Target, a Holliday junction resolvase: MEIIIKGLPKHSLNEIYAGKHWSKRKRIKDEYKLIIRSQFKKWLPKDKCYSVSYEFNFKRSPLDVSNTVYMLKLIEDVIFEDDSYKIVQELNIKSKKSKEDFVKINIKELNN

Starting design, a 67-residue minibinder: QSNEIGKLTLEAVKGGDTVTVTFADMKDGSPTLNAVMDGSKYISQDEFYDIILKNAEEFKAFKKANQ

The two are predicted to dock like this:
């Protein structure tokens, strides 16, 4: 399954270390939920394992892939609401410059 | 081929579960992070992402020390 999400604000992993005001982080999480759910309506099956690949595309200065992990966690919290039942066992992340800001997400269900 | 940034691999083990995280950052604009979990009995989803975050922190420190 391929998902394309447009318009996510850029947030670096450095923000976790620099400013930890919980209300700012909650506002960012709520914004991510709104943007993502306006463009992705499905709910993934529970009690499944997944392989997930992220391609972060930035119109301006791309984040180093190490710094994309904050954005990744924000996205995962929206898509996989219940961590106890949705297990991501494989993860690949790429970060690149592009003509527009978007994230391409490929989700593959893994069989046991 | 590496673009002088290099590669860092972290392995975490709990019970019988293993998480392997490989971080590679390259000048050609194709930096990658790959994480694979072997097992699902002892390492929770939250712990999996904490291990990934820790590897990202360590790789940033590694890059800074080796620039």
């Amino acid at each position: 399954m391929e998902i394309i999400i447009k318009g996510l604000p850029k947030h670096s992993l450095n923000e976790i270390y620099a400013g930890k005001h919980w209300s700012k982080r909650k506002r960012i999480k709520d914004e991510y939920k709104l943007i993502i759910r306006s463009q992705f309506k499905k709910w993934l099956p529970k009690d499944k394992c997944y392989s997930v690949s992220y391609e972060f595309n930035f119109k301006r200065s791309p984040l180093d892939v190490s710094n994309t992990v904050y954005m990744l966690k924000l996205i995962e919290d929206v898509i996989f609401e219940d961590d106890s039942y949705k297990i991501v066992q494989e993860l690949n992340i790429k970060s690149k410059k592009s003509k527009e800001d978007f994230v391409k997400i490929n989700i593959k269900e893994l069989n046991n | 081929q590496s673009n002088e940034i290099g590669k860092l691999t972290l392995e975490a083990v709990k019970g019988g579960d293993t998480v392997t995280v490989t971080f590679a950052d390259m000048k050609d604009g194709s930096p990658t992070l790959n994480a694979v979990m072997d097992g699902s009995k002892y390492i929770s989803q939250d712990e999996f992402y904490d291990i990934i975050l820790k590897n990202a922190e360590e790789f940033k420190a590694f890059k800074k020390a080796n620039q």

The site on the target combines a strand (Glu90 to Lys96), the loop leading into it (Lys86 to Gln89) and a helical surface that includes Val65, Ser66, Val69, Leu72, Lys73 and Glu76. The binder's third strand pairs with the target's strand, while its helix lies across the helical surface and the loop. All structures and outcomes here come from computational prediction, and none has been measured in an experiment. Each mutant is made from, and compared with, the best design so far, called the incumbent.

## Mutant 1

Changing tyrosine 49 to asparagine, in the binder's helix, gives a mutant predicted to bind more weakly. The tyrosine rests against the target's Leu72, Lys73 and Glu76 and hydrogen-bonds to Glu76. The mutant has no reliable placement on the target. Asparagine can form hydrogen bonds too, but probably lacks the reach and the broad nonpolar face needed here.

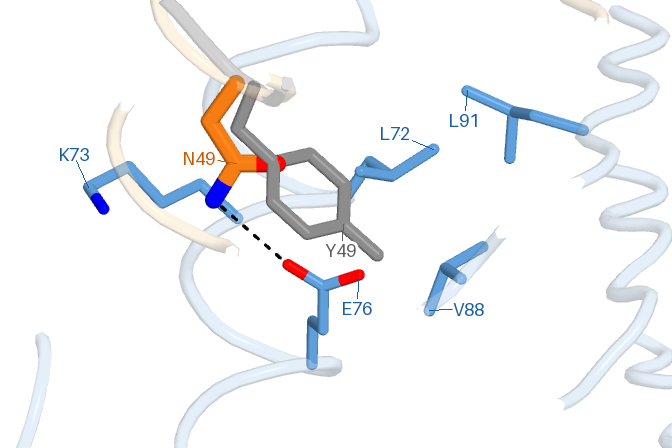
Tyrosine 49 (gray) to asparagine (orange), with target residues Leu72, Lys73, Glu76, Val88 and Leu91 in blue. Here and below, any dashes link polar atoms that lie close in one sampled model; only those that persist from model to model count as bonds in the text.

## Mutant 2

With alanine 35 to aspartate, in the binder's third strand, the modelled interface deteriorates sharply. Ala35 pairs backbone to backbone with the target's Leu91, whereas the mutant cannot be docked with confidence. Aspartate is a poor strand former, and its charge may be costly beside a leucine.

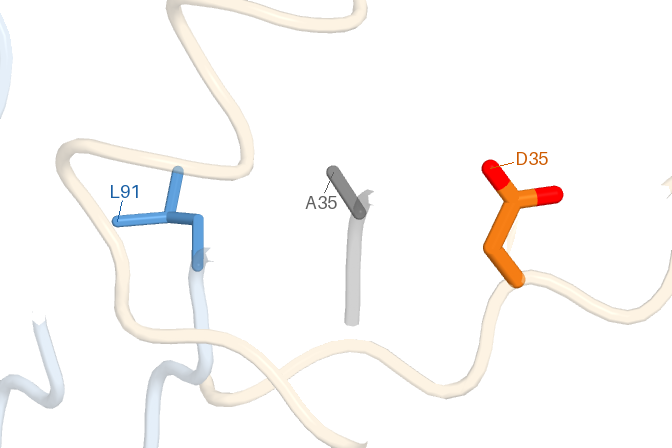
Alanine 35 to aspartate, overlaid on the earlier pose, with target Leu91.

## Mutant 3

Asparagine 55 to serine, in the binder's helix, is predicted to bind more tightly and becomes the incumbent. Neither side chain touches the target consistently. Elsewhere, binder Phe48 gains packing on the target's Gln89 and Leu91, and binder Gln45 bonds to the backbone of Ile87, while binder Asp46 loses its salt bridge to Lys73. The helix may settle differently, but no direct contact explains the gain.

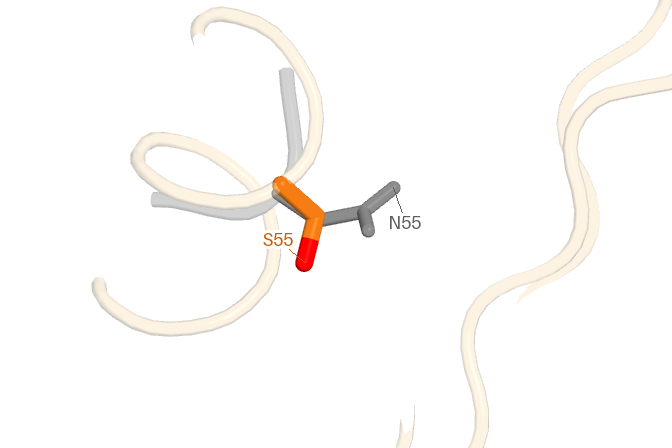
Asparagine 55 to serine, with no target residue near enough to show.

## Mutant 4

The modelled interface improves with alanine 56 to glycine, and this helix mutation is carried forward alongside Ser55. Alanine packs against the target's Ser66, which glycine only grazes. Binder Leu33 now reaches Ser66, Tyr49 reaches Leu91 and Asn34 hydrogen-bonds to Asn92, although binder Lys60 and Lys63 lose contacts. Glycine usually destabilizes a helix, but removing the methyl group may let the partners fit together better.

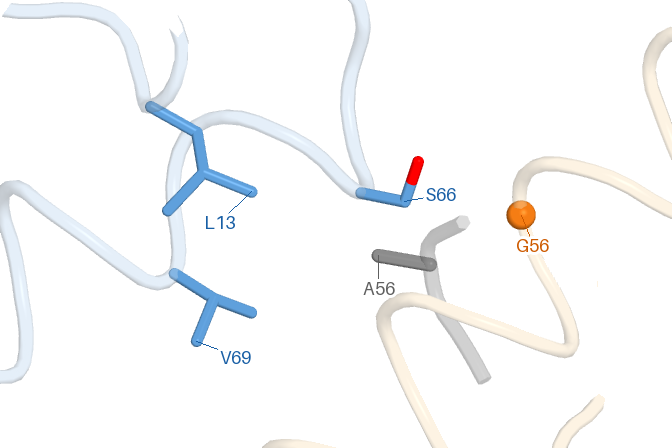
Alanine 56 to glycine, with target Leu13, Ser66 and Val69.

## Mutant 5

Leucine 33 to phenylalanine, in the binder's third strand, is predicted to bind far more weakly. Both residues pack on the target's Val65, Ser66 and Ile93 and pair with the Ile93 backbone, so the local contacts do not explain the drop. Farther away, binder Met37, Ser40 and Gln45 lose contacts with the target's loop. The larger ring may shift the binder on the site.

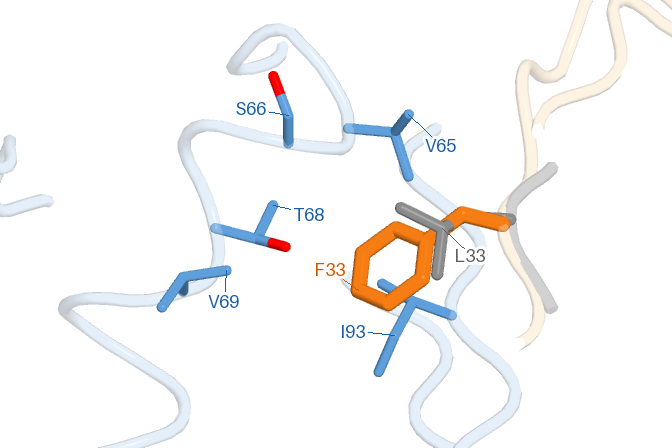
Leucine 33 to phenylalanine, with target Val65, Ser66, Thr68, Val69 and Ile93.

## Mutant 6

Phenylalanine 48 to threonine, in the binder's helix, makes the modelled interface deteriorate severely. The ring lies against the target's Gln89 and Leu91, and without it no convincing complex emerges. Threonine is small, polar and poorly suited to helices, so it probably leaves this nonpolar surface uncovered.

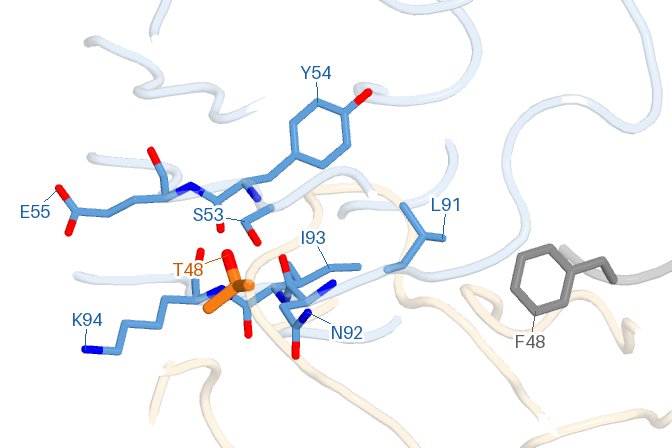
Phenylalanine 48 to threonine, superimposed on the earlier pose, with target residues including Leu91, Asn92 and Ile93.

## Mutant 7

Predicted binding is much weaker for leucine 33 to glutamate. The leucine's contacts with the target's Val65, Ser66 and Ile93 give way to an uncertain placement of the whole binder. Burying a carboxylate between valine and isoleucine is likely to be costly. Taken with the phenylalanine mutant, this suggests that both size and nonpolar character matter here.

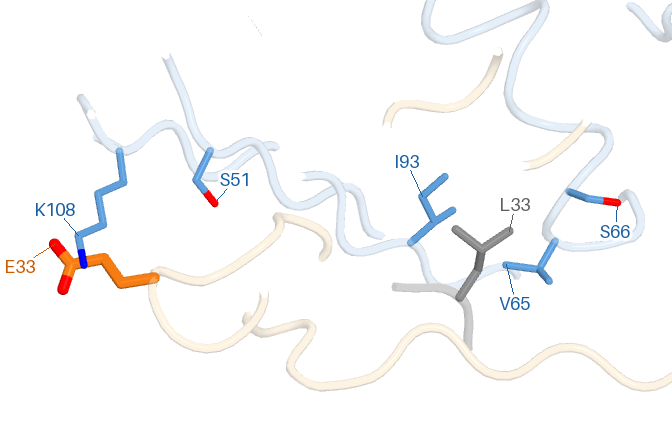
Leucine 33 to glutamate, overlaid on the earlier pose, with target residues including Val65, Ser66 and Ile93.

## Mutant 8

Serine 40 to alanine, in a binder loop, leaves predicted binding essentially unchanged, and the incumbent stays. The backbone hydrogen bond to the target's Lys86 survives, and alanine adds some packing on that lysine. The serine hydroxyl therefore seems dispensable.

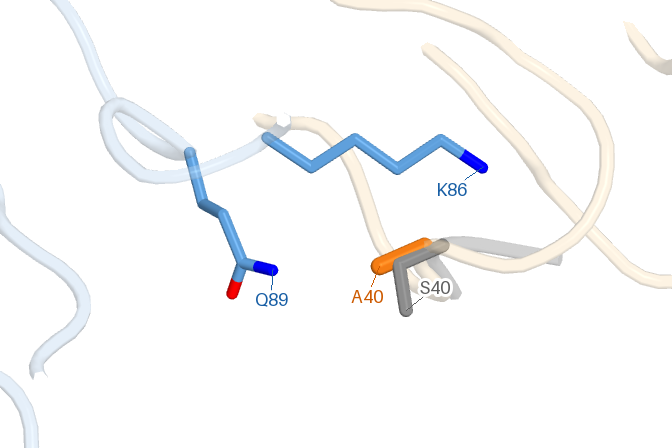
Serine 40 to alanine, with target Lys86 and Gln89.

## Mutant 9

With tyrosine 49 to methionine, the binder is predicted to bind much more weakly. In the incumbent, the tyrosine touches the target's Val69, Leu72, Lys73 and Leu91 and hydrogen-bonds to Glu76. Methionine keeps only the packing on Leu72 and Lys73, and binder Leu33, Met37 and Ser40 also lose contacts. A flexible nonpolar chain apparently cannot replace a broad ring with a polar tip.

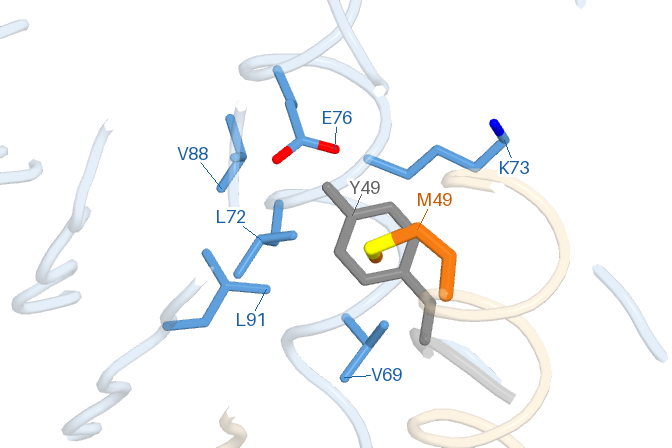
Tyrosine 49 to methionine, with target Val69, Leu72, Lys73, Glu76, Val88 and Leu91.

## Mutant 10

The modelled interface deteriorates greatly with glutamine 45 to phenylalanine, in the binder's helix. Glutamine hydrogen-bonds to the backbone of the target's Ile87 and Val88 and packs on Val88. The ring cannot make those bonds and sits against Lys73 and Tyr85 instead. Binder Ser40 and Phe48 also lose contacts with the target's loop, which suggests that the amide helps anchor this region.

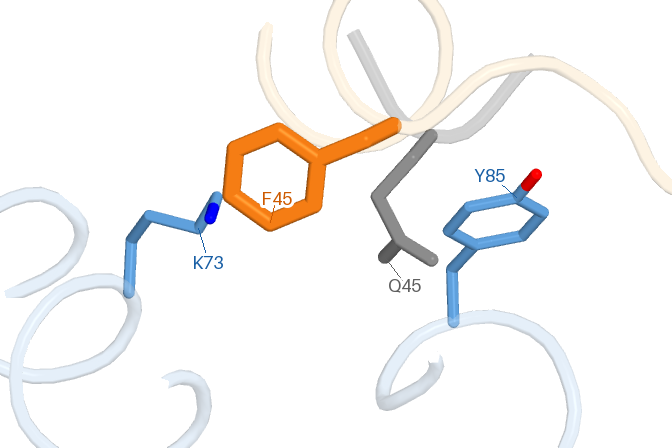
Glutamine 45 to phenylalanine, with the earlier binder overlaid on the new pose and target Lys73 and Tyr85.

## Mutant 11

Glutamine 45 to methionine is predicted to bind more weakly. Methionine retains the packing on the target's Val88 and adds Lys86, but the hydrogen bonds to the loop's backbone are gone. Its glutamine-like shape may explain why it costs less than phenylalanine, while the missing amide probably explains why both fall short.

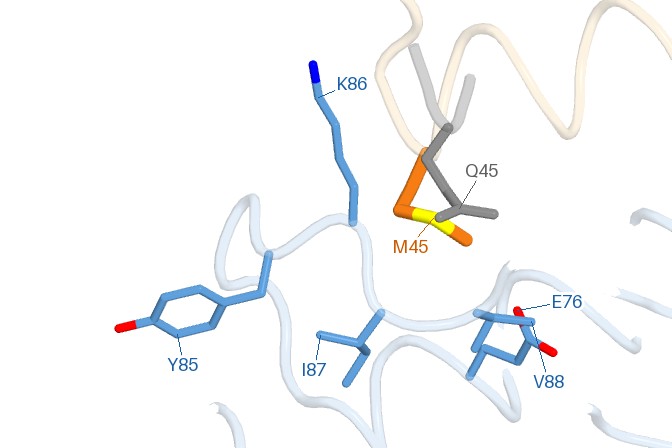
Glutamine 45 to methionine, with target Glu76, Tyr85, Lys86, Ile87 and Val88.

## Mutant 12

For tyrosine 49 to serine, the modelled interface deteriorates drastically, and the binder finds no dependable position. Serine keeps a hydroxyl, but is presumably too short to reach the target's Glu76 or cover Val69, Leu72 and Leu91. Neither the small polar replacements nor methionine offers the tyrosine's combination of bulk and hydrogen bonding.

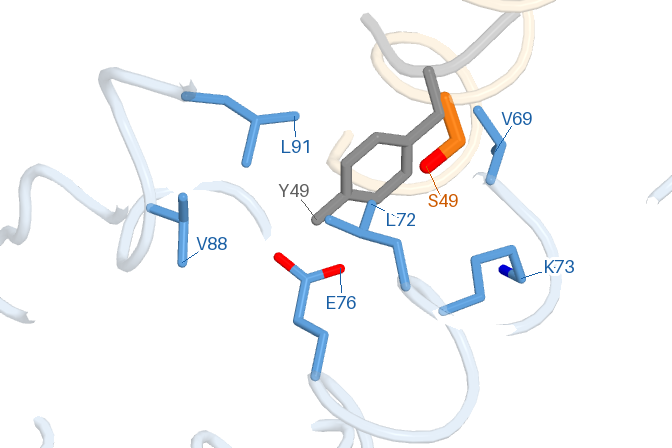
Tyrosine 49 to serine, with target Val69, Leu72, Lys73, Glu76, Val88 and Leu91.

## Mutant 13

Serine 30 to phenylalanine, in the binder's third strand, is predicted to bind far more weakly. The serine only brushes the target's Ser95 and Lys96, yet the mutant's placement becomes unreliable. Such light contacts do not account for the loss. The ring may crowd this end of the strand pairing or disturb the binder's own fold.

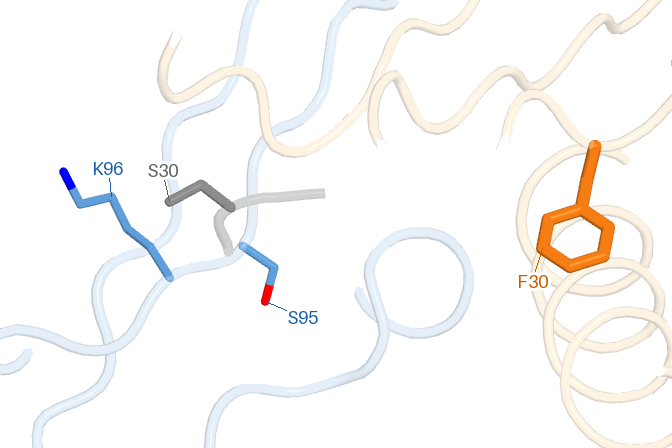
Serine 30 to phenylalanine, laid over the earlier pose, with target Ser95 and Lys96.

## Mutant 14

Serine 40 to leucine weakens predicted binding greatly. Where the serine makes a backbone hydrogen bond to the target's Lys86, the mutant yields no trustworthy complex. Since alanine is tolerated, the likely problem is the bulk of leucine in this loop rather than loss of the hydroxyl.

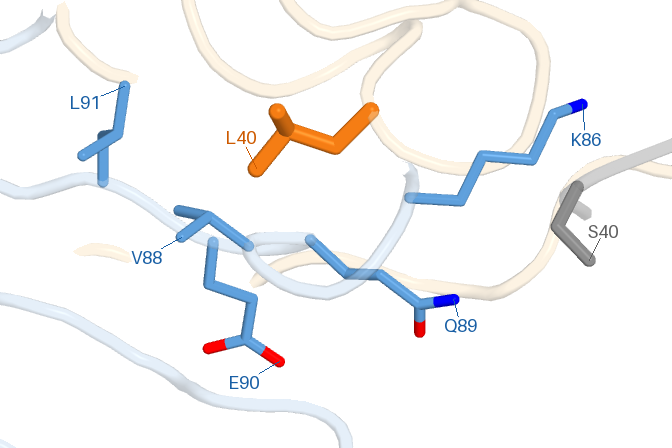
Serine 40 to leucine, overlaid on the earlier pose, with target residues including Lys86, Val88 and Gln89.

## Mutant 15

The modelled interface deteriorates with leucine 53 to asparagine, in the binder's helix. Leucine packs on the target's Leu13 and Val69. Asparagine keeps Leu13, gives up Val69, and hydrogen-bonds to Asn67 and the Ser66 backbone. Contacts around the target's loop rearrange as well. The new polar bonds apparently do not make up for the lost hydrophobic packing.

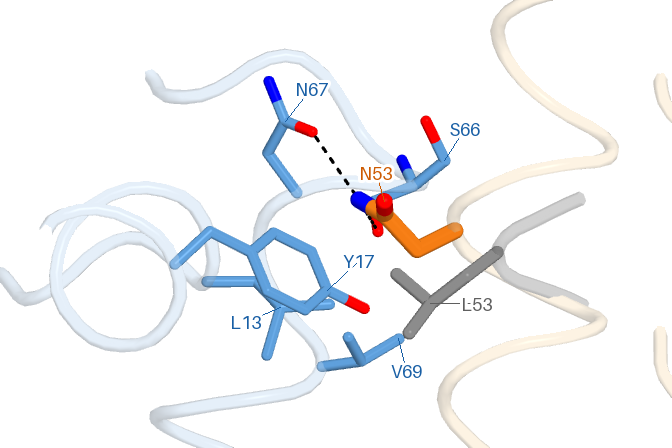
Leucine 53 to asparagine, with target Leu13, Tyr17, Ser66, Asn67 and Val69.

## Mutant 16

Proline 31 to glutamine, in the binder's third strand, is predicted to bind much more tightly and becomes the incumbent. Proline only skims the target's Val65, Ile93, Lys94 and Ser95. Glutamine packs on Val65, hydrogen-bonds to its backbone, and pairs backbone to backbone with Ser95. Proline lacks a backbone NH, so replacing it plausibly lets the strand pairing extend, though the side chain may contribute too. Binder Ser30 gains packing on Lys96, while the bonds from binder Ser40 to Lys86 and from Gln45 to Ile87 are lost.

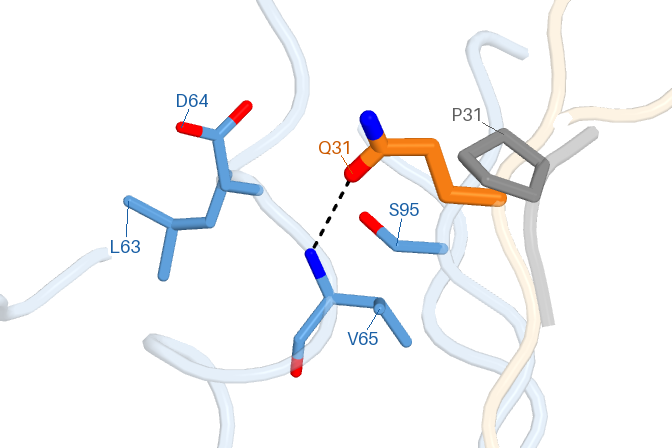
Proline 31 to glutamine, with target Leu63, Asp64, Val65 and Ser95.

## What the predictions favor

The best design overall combines asparagine 55 to serine, alanine 56 to glycine and proline 31 to glutamine. It has a confidently modelled interface and is predicted to bind far more tightly than the starting design.

Final design: QSNEIGKLTLEAVKGGDTVTVTFADMKDGSQTLNAVMDGSKYISQDEFYDIILKSGEEFKAFKKANQ

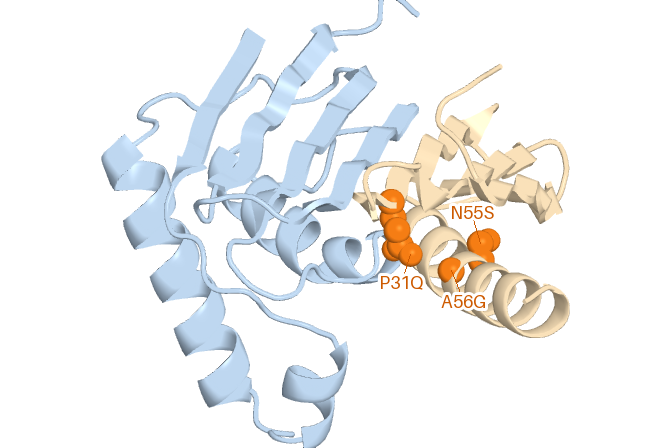
The final complex, with the target in pale blue, the binder in pale orange and the side chains that differ from the start as orange spheres.

The predictions favor a binder strand that pairs continuously with the target, through binder positions 31, 33, 35 and 37 against target Ser95, Ile93, Leu91 and Gln89. Glutamine suits position 31, leucine fits against Val65 and Ile93 at 33, and alanine serves at 35.

On the binder's helix, they favor an amide at 45 for the backbone of the target's loop, phenylalanine at 48 over Val88 and Leu91, and leucine at 53 on Val69. Position 49 does best with tyrosine, which covers the nonpolar surface around Leu72 while bonding to Glu76. Serine at 55 and glycine at 56 appear to help indirectly.

The changes to avoid, by these predictions, are proline at binder position 31, negative charge at 33 or 35, a ring at 33, and bulky side chains at 30 or 40. Also disfavored are nonpolar replacements for Gln45, small polar residues at 48, 49 or 53, and methionine in place of Tyr49.